The antibody Fv in this study covers a patch of helices and connecting loops, rich in glutamate and dotted with hydrophobic side chains, on a PilT protein domain protein from Bacillota. All structures and binding outcomes here come from prediction, and none has been measured.

Target: MTQGYFLDTSVLFKRYIIETGSEAVNRLFDSEKEPLLFISTVTLPEVISNLRRLVDVDEVLTEEEFMALKATFLGDIGDGLLELVELTPDILLHSLEILSRQYVTPLDAIQLASALSLPEKPVFVCADQKLSRLAGEYGLPVLEPAH

Starting design: VH: EVQLQESGPSLVKPSQTLSLTCSVTGDSVDKSSYSWIRKFPGNKLEYMGYISKSGKTHYHPSLKSRISITRDTSKNQHYLQLSSVTTEDTATYYCANLDNFYWGEGTLVTVSA VL: DIVLTQSPATLSVTPGDSVSLSCRASQSVLKILHWYQQKSHESPRLLIKYAKERASGIPSRFSGSGSGTDFTLSINSVETEDFGMYFCQQFNVGLLTFGGGTKLEIK

In silico complex, binder last:
Amino acid sequence: MTQGYFLDTSVLFKRYIIETGSEAVNRLFDSEKEPLLFISTVTLPEVISNLRRLVDVDEVLTEEEFMALKATFLGDIGDGLLELVELTPDILLHSLEILSRQYVTPLDAIQLASALSLPEKPVFVCADQKLSRLAGEYGLPVLEPAH
Amino acid sequence: EVQLQESGPSLVKPSQTLSLTCSVTGDSVDKSSYSWIRKFPGNKLEYMGYISKSGKTHYHPSLKSRISITRDTSKNQHYLQLSSVTTEDTATYYCANLDNFYWGEGTLVTVSA
Amino acid sequence: DIVLTQSPATLSVTPGDSVSLSCRASQSVLKILHWYQQKSHESPRLLIKYAKERASGIPSRFSGSGSGTDFTLSINSVETEDFGMYFCQQFNVGLLTFGGGTKLEIK
């Protein structure tokens, strides 16, 4: 039985930038069970933007390190380690419903709506307690990496 | 050619503040990030922290309460201050531009009574 | 923090031998791992960057391999000028760590 996991952007980011919770995320990527790992297509610009901020704003990443990490991320997609969930009109409309019922960021609502769109409910992997609780209210099992 | 040179006292007493200067030639201190690294007796290297080109600082958590890295762009220098030193702070201190892999020659600082 | 464990701590060899130095990370550092050489009375010298890219001016007898947690520096046919300390180094968002080093010495 292949378990599906939907990785929120902040969780996925822990694979590329080591911080609290990275060990749990890396176990998913290294699992011999070869779980299905899903991300939204909007996760692509989010990851690249977050890496760029580390270079330009925080000044904790060099240009060469940025290029290496970007190549690794795109390679994870190209090698089939990450499955893309396309932002469809139905997902977009569902995200508007989520946003209309309580405040979450637009990108978090799209992440949640994308996970909910899958034919078999994935485990929603999220580091934000508020978004995690919301995902549970919509019927998704949730996993929070260690703090 | 970029050159880095550490300077400062070679002997510091316990409980005092260790103060070192890194003089930079061939580059401007506000155009790159500059780091301090030390090598203990026994050849163990420890990254201490850095100052970014915009002046933001990052410090190793174990040193955060005792370390200060600053700079003076008009003198093209950056500085290390390490307070409340003990004999365990005896090391060779290097300044470096790790973005471009330039290292200074290092200066030995001994902490003893 | 990410811990880099180098082994062996000391490696005694005769010039002409080929050797491998190990660096193990406590968590994946992907390919963001660098190797330095430090001879007595000198500053560290970059040998290999990003696990396998030889730095400018470094002889071809030096090579690097690995990714994730397990990395190797190989020296093919050690020369007398190669004796000294070897360190691995990783970077994680403004926090760099070094391995404990491997001393390469003449047998």

Binder residues carry H: for the heavy chain or L: for the light chain, and target residues have no prefix. Numbering runs sequentially along each chain and follows no antibody scheme. The heavy chain starts out against the loop around Glu59 and Thr62. The light chain spans Tyr16, Ile17, Ile18 and Val60, along with the helix bearing Glu64, Glu65, Ala68, Leu69 and Thr72. Each mutant is compared with the reference, the best design so far, which is initially the starting design.

Mutant 1 combines L:S28R and L:I32M in CDR-L1. L:Ser28 only grazes Ile18 and Asn26, while L:Ile32 rests on Leu69. Predicted affinity decreases sharply. The model cannot place the binder reliably, so there are no new contacts to read. A long, charged arginine may sit poorly near Arg15, but this pair cannot show which replacement is responsible.

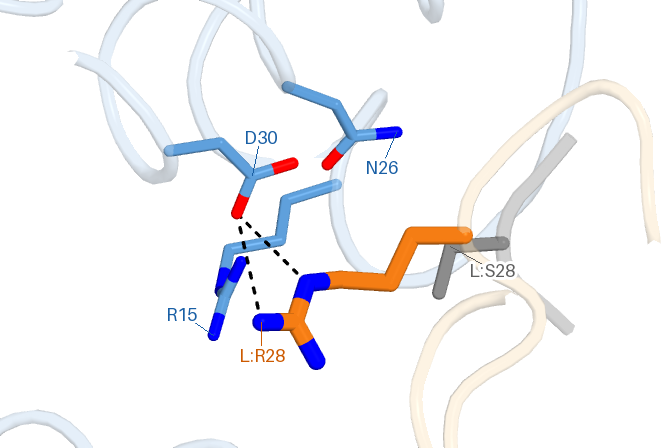
L:S28R near Arg15, Asn26 and Asp30, with the old side chain in gray, the new one in orange and target residues in blue. The close-ups each come from a single predicted structure, whose polar contacts are dashed; only those that persist from model to model count as bonds in the text.

Mutant 2 introduces L:Q27K and L:Y50K. L:Gln27 leans on Glu23. L:Tyr50, in CDR-L2, lies across Glu64, Glu65 and Ala68 and hydrogen bonds to the Glu65 backbone. This mutant scores far below the reference, and its position on the target is uncertain. Lysines might seem to suit these glutamates, but a flexible chain probably cannot replace the broad face of the tyrosine ring. The two effects are not separated.

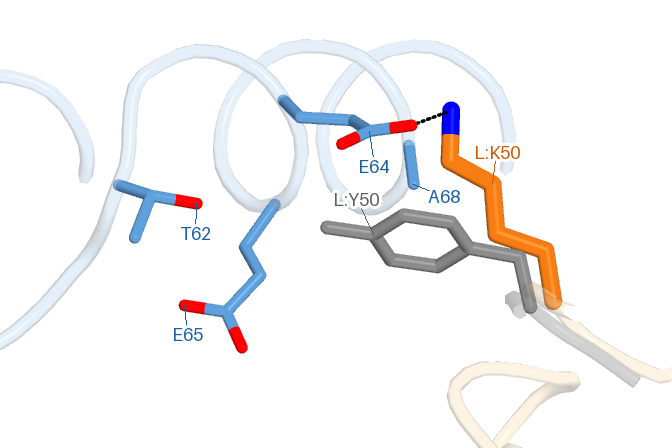
L:Y50K with Thr62, Glu64, Glu65 and Ala68.

Mutant 3 has the single replacement L:V93G, at a CDR-L3 valine nestled against Ile17 and Val60. The change is predicted to be severely damaging, and no dependable complex emerges. Glycine removes the side chain that bridges these hydrophobic residues and may also loosen the loop.

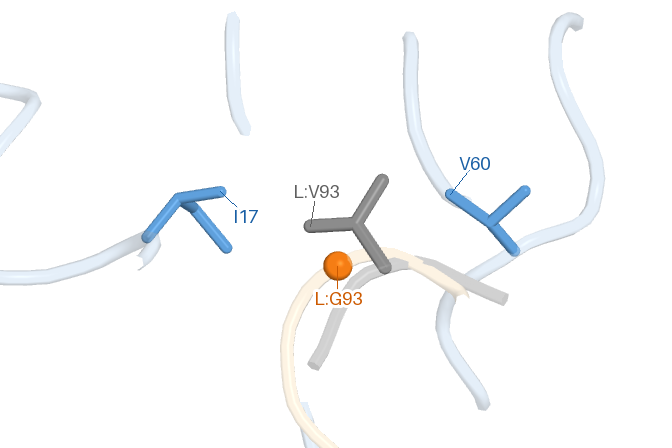
L:V93G with Ile17 and Val60.

Mutant 4 puts threonine at the same contact with Ile17 and Val60, as L:V93T. Predicted binding is essentially unchanged, and the reference keeps valine. Threonine touches the same partners and has nearly the same branched shape. Set beside glycine, it suggests that filling this space matters more than being entirely nonpolar.

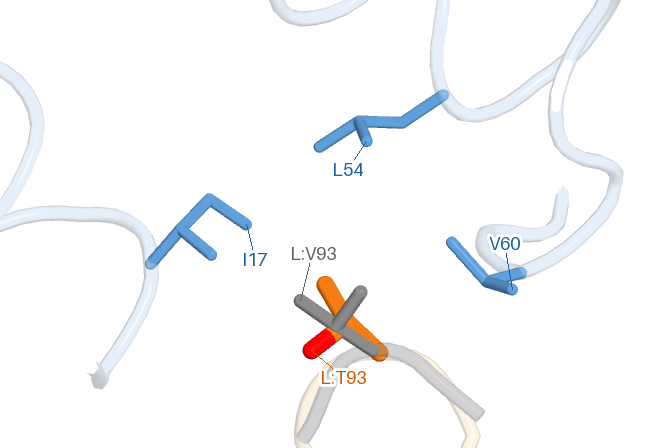
L:V93T with Ile17, Leu54 and Val60.

Mutant 5 carries H:S54D, H:D99F and L:L30T. H:Ser54 hydrogen bonds to Glu59, H:Asp99 sits against Thr62, and L:Leu30 reaches Tyr16 and Thr72. Predicted binding is greatly reduced, with no trustworthy arrangement of the chains. Each replacement has a possible cost: an acid facing Glu59, a bulky ring beside Thr62, and a shorter reach toward Tyr16. Any or all could contribute.

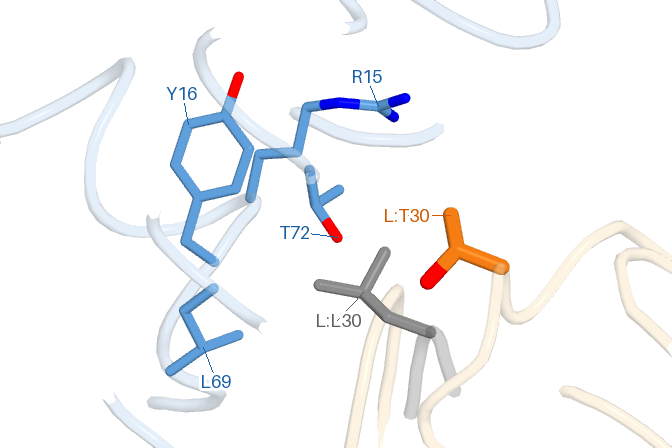
L:L30T with Arg15, Tyr16, Leu69 and Thr72.

Mutant 6 brings together H:S54K, L:Y50G and L:G94L. The serine bonds to Glu59, the tyrosine covers Glu64, Glu65 and Ala68, and L:Gly94 just brushes Val60. Predicted affinity decreases steeply, and the model does not settle on a binding mode. Losing the whole tyrosine side chain is a plausible cause, although the lost serine hydroxyl or crowding by leucine could also matter.

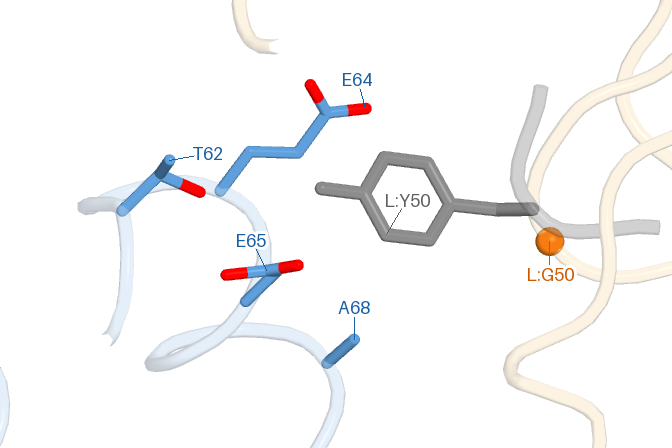
L:Y50G with Thr62, Glu64, Glu65 and Ala68.

Mutant 7 is H:Y50P, in CDR-H2, where the tyrosine hydrogen bonds to the backbone of Glu59. It scores below the reference and yields no reliable placement. Proline removes that bond, but it also restricts the backbone and lacks an amide hydrogen, so distortion of the strand leading into the loop may be the real cost.

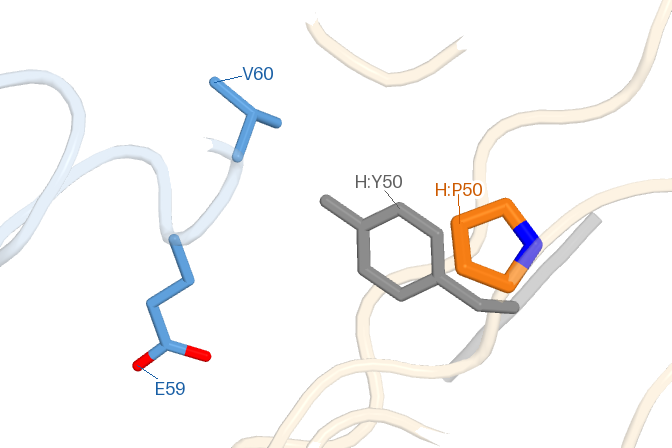
H:Y50P with Glu59 and Val60.

Mutant 8 pairs L:I32M with L:G94A. The isoleucine contacts Leu69, and the glycine lies at the fringe of Val60. Predicted affinity increases, and the reference takes on both replacements. L:Met32 extends along Glu65, Ala68 and Leu69. L:Ala94 has no persistent target contact, and L:Phe91 loses touch with Val60. The longer, flexible methionine may follow the helix more closely, though alanine could help by steadying CDR-L3. Since methionine is accommodated here, L:S28R becomes the likelier problem in mutant 1.

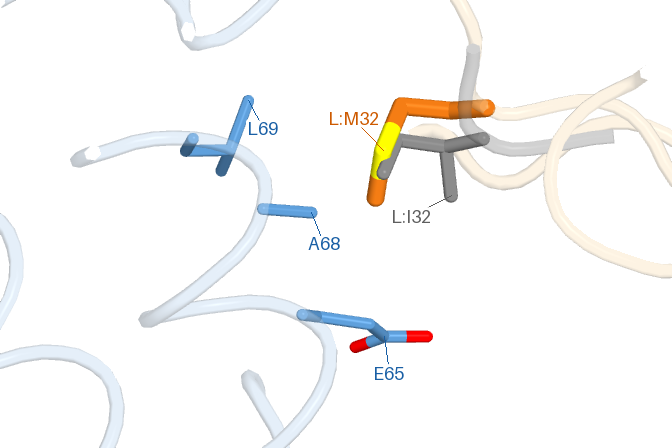
L:I32M with Glu65, Ala68 and Leu69.

Mutant 9 makes the replacement L:Y50M, at the ring lying over Glu64, Glu65 and Ala68. Predicted binding is reduced. Methionine retains only a glancing contact with Ala68. This result isolates the position and agrees with the mutants containing lysine or glycine there: a flat ring appears to cover this stretch of helix better than a slender side chain or none.

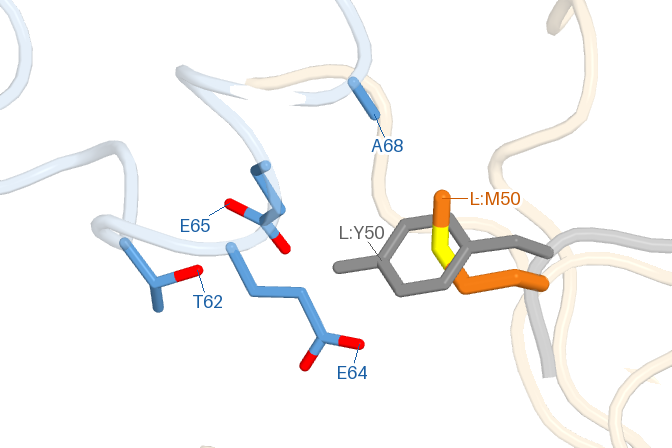
L:Y50M with Thr62, Glu64, Glu65 and Ala68.

Mutant 10 adds a hydroxyl in CDR-H3 through H:F101Y. The phenylalanine makes no lasting contact with the target. The replacement is predicted to be advantageous and enters the reference. H:Tyr101 hydrogen bonds to Glu64, as L:Tyr50 now does too. L:Glu53 no longer sits close to the like charge of Glu64, while L:Leu30 slips off Thr72. The gain probably comes from giving the Glu64 carboxylate a donor while preserving the ring.

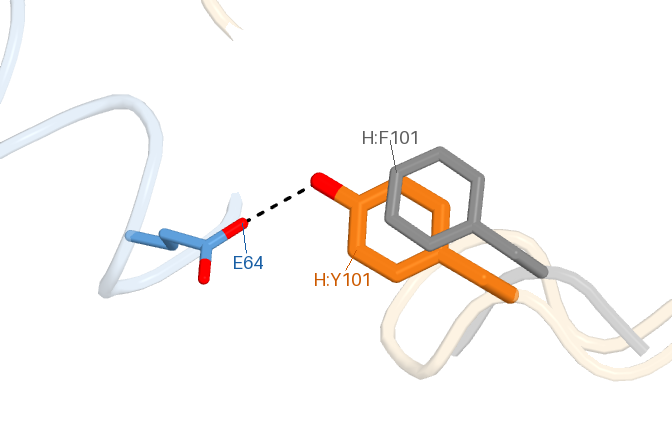
H:F101Y with Glu64.

Mutant 11 combines H:L98R, L:K31T and L:F91V. Neither H:Leu98 nor L:Lys31 engages the target consistently, and L:Phe91 presses against Glu65. Predicted binding is improved, so all three pass into the reference. H:Arg98 forms a salt bridge with Glu65, hydrogen bonds to the Val60 backbone and lies against Thr62. L:Thr31 skims Thr72, L:Val91 skims Glu65, and L:Asn92 gains a hydrogen bond to the Tyr16 backbone. Arginine suits a site offering both a carboxylate and a backbone carbonyl, and the smaller valine may make room for it. No single replacement can be given the credit, however.

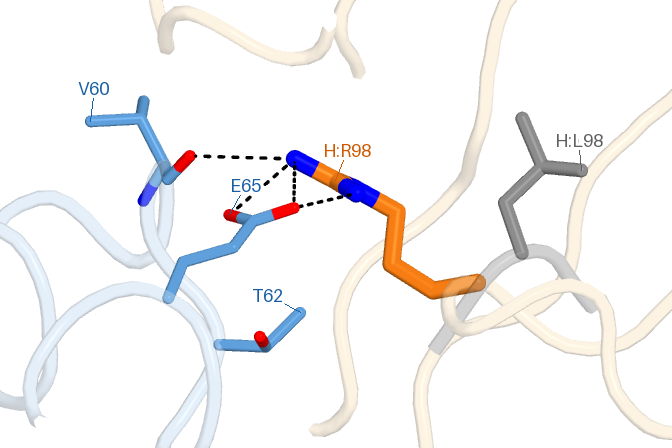
H:L98R with Val60, Thr62 and Glu65.

Mutant 12 has H:Y50T and H:S54T. In the current reference H:Tyr50 makes only faint contact with Glu59 and Val60, while H:Ser54 still bonds to Glu59. The pair is predicted to be tolerated without clear gain, and the reference stands. H:Thr50 is out of regular contact, and H:Thr54 keeps the hydrogen bond while also resting against Glu59. A hydroxyl seems sufficient at H:54. The ring at H:50 looks dispensable in this background, which fits a backbone explanation for the proline result.

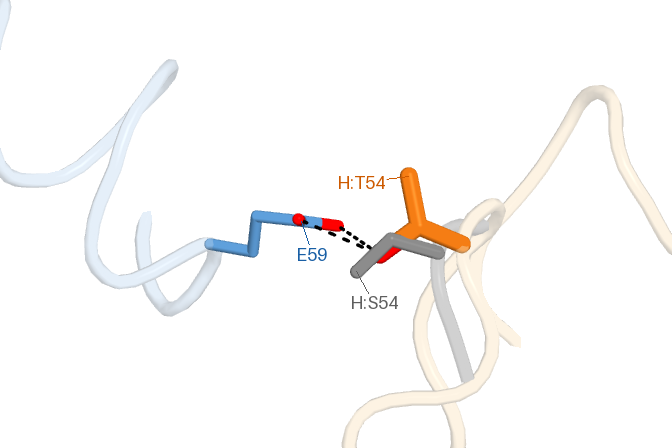
H:S54T with Glu59.

Mutant 13 is H:D99Y. The aspartate now hydrogen bonds to Thr62 as well as touching it, and lies close to the like-charged Glu64. Predicted affinity decreases markedly, and the binder has no well-defined position. Any relief of charge repulsion seems outweighed by the lost bond, added bulk or a change in CDR-H3 shape. The phenylalanine in mutant 5 is consistent with large rings fitting poorly here.

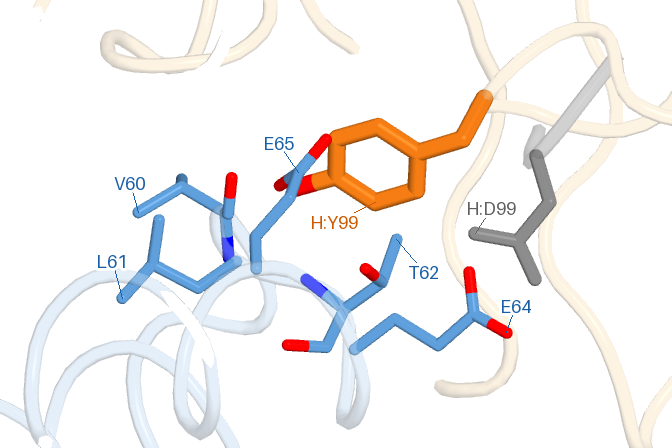
H:D99Y laid onto the reference pose, with Val60, Leu61, Thr62, Glu64 and Glu65.

Mutant 14 carries L:S28W, at the serine that lightly meets Ile18 and Asn26. It scores well below the reference, by a large margin. Tryptophan lies against Asn26 and Asp30, and these added contacts do not explain the drop. Taken with the arginine in mutant 1, the result suggests that this polar rim, or CDR-L1 itself, prefers a small residue.

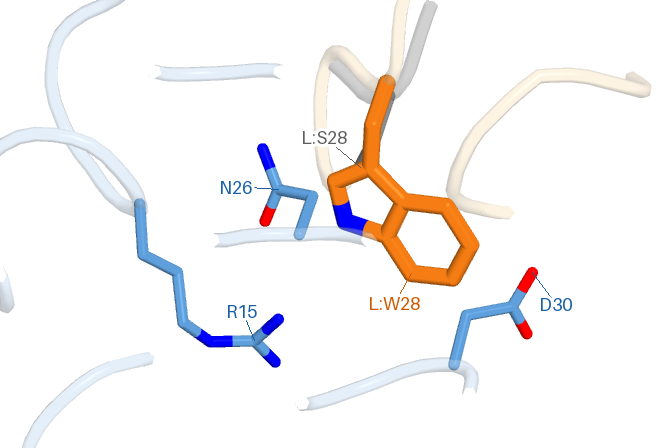
L:S28W with Arg15, Asn26 and Asp30.

Mutant 15 introduces L:T31N, L:M32Y and L:N92M. L:Thr31 grazes Thr72, and L:Met32 runs along Glu65, Ala68 and Leu69. L:Asn92 touches Ile17 and Ile18 and hydrogen bonds to the backbone of Tyr16 and Ile18. The combination is predicted to be strongly damaging. L:Asn31 still grazes Thr72. L:Tyr32 sits on Ala68 and Leu69 and hydrogen bonds to their backbone and to Thr72, but L:Met92 keeps only its packing against Ile18. L:Tyr50 loses its hold on Glu65, while L:Gln27 and L:Ser28 settle against Ile18 and Asn26, respectively. The lost asparagine bonds and a light chain shifted by the larger ring are both plausible causes.

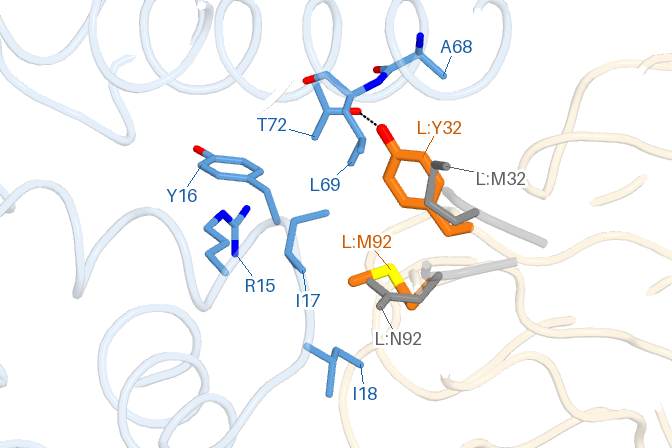
L:M32Y and L:N92M with Tyr16, Ile17, Ile18, Ala68, Leu69 and Thr72.

Mutant 16 combines H:S52H and H:S54D. Both serines hydrogen bond to Glu59, and H:Ser52 also lies against it. Predicted binding is reduced. H:His52 touches Glu59 without bonding, and H:Asp54 brings a negative charge close to it. The carboxylate probably suffers from losing its hydroxyl partners and gaining a repulsive neighbor, in contrast to the tolerated threonine at H:54.

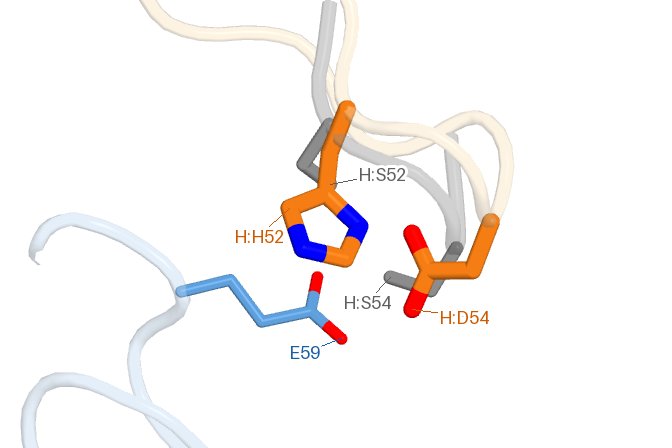
H:S52H and H:S54D with Glu59.

The best design overall is mutant 11, which carries H:L98R, H:F101Y, L:K31T, L:I32M, L:F91V and L:G94A. It scores far above the starting design, and its interface is predicted with confidence.

Final design: VH: EVQLQESGPSLVKPSQTLSLTCSVTGDSVDKSSYSWIRKFPGNKLEYMGYISKSGKTHYHPSLKSRISITRDTSKNQHYLQLSSVTTEDTATYYCANRDNYYWGEGTLVTVSA VL: DIVLTQSPATLSVTPGDSVSLSCRASQSVLTMLHWYQQKSHESPRLLIKYAKERASGIPSRFSGSGSGTDFTLSINSVETEDFGMYFCQQVNVALLTFGGGTKLEIK

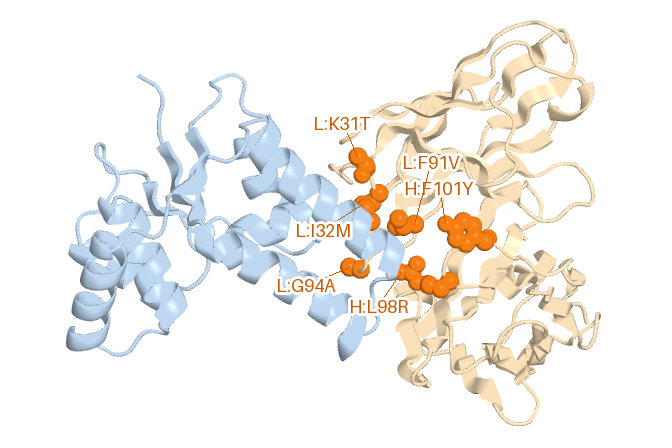
The whole final complex, with the target in pale blue, the binder in pale orange and side chains that differ from the start as orange spheres.

The predictions favor a binder that meets this target's glutamates with well-placed donors and positive charges. Glu59 is served by small hydroxyl side chains, serine at H:52 and serine or threonine at H:54. Glu64 takes a hydrogen bond from H:Tyr101 and a salt bridge from L:Lys49. Glu65 pairs with H:Arg98, and the compact H:Asp99 bonds to Thr62 between the loop and the helix.

Shape appears equally important in the models. The helix from Glu64 to Leu69 suits a tyrosine ring at L:50 and a flexible methionine at L:32. Ile17 and Val60 want a small branched side chain at L:93, and the backbone of Tyr16 and Ile18 is held by the asparagine amide at L:92. The predictions argue against bulk at L:28 or H:99, glycine at L:93, proline at H:50, an acid facing Glu59, and giving up the L:Tyr50 ring, even for a complementary charge. The preferences at H:52, H:54, H:98, L:32 and L:92 rest on combined replacements and are the less certain ones.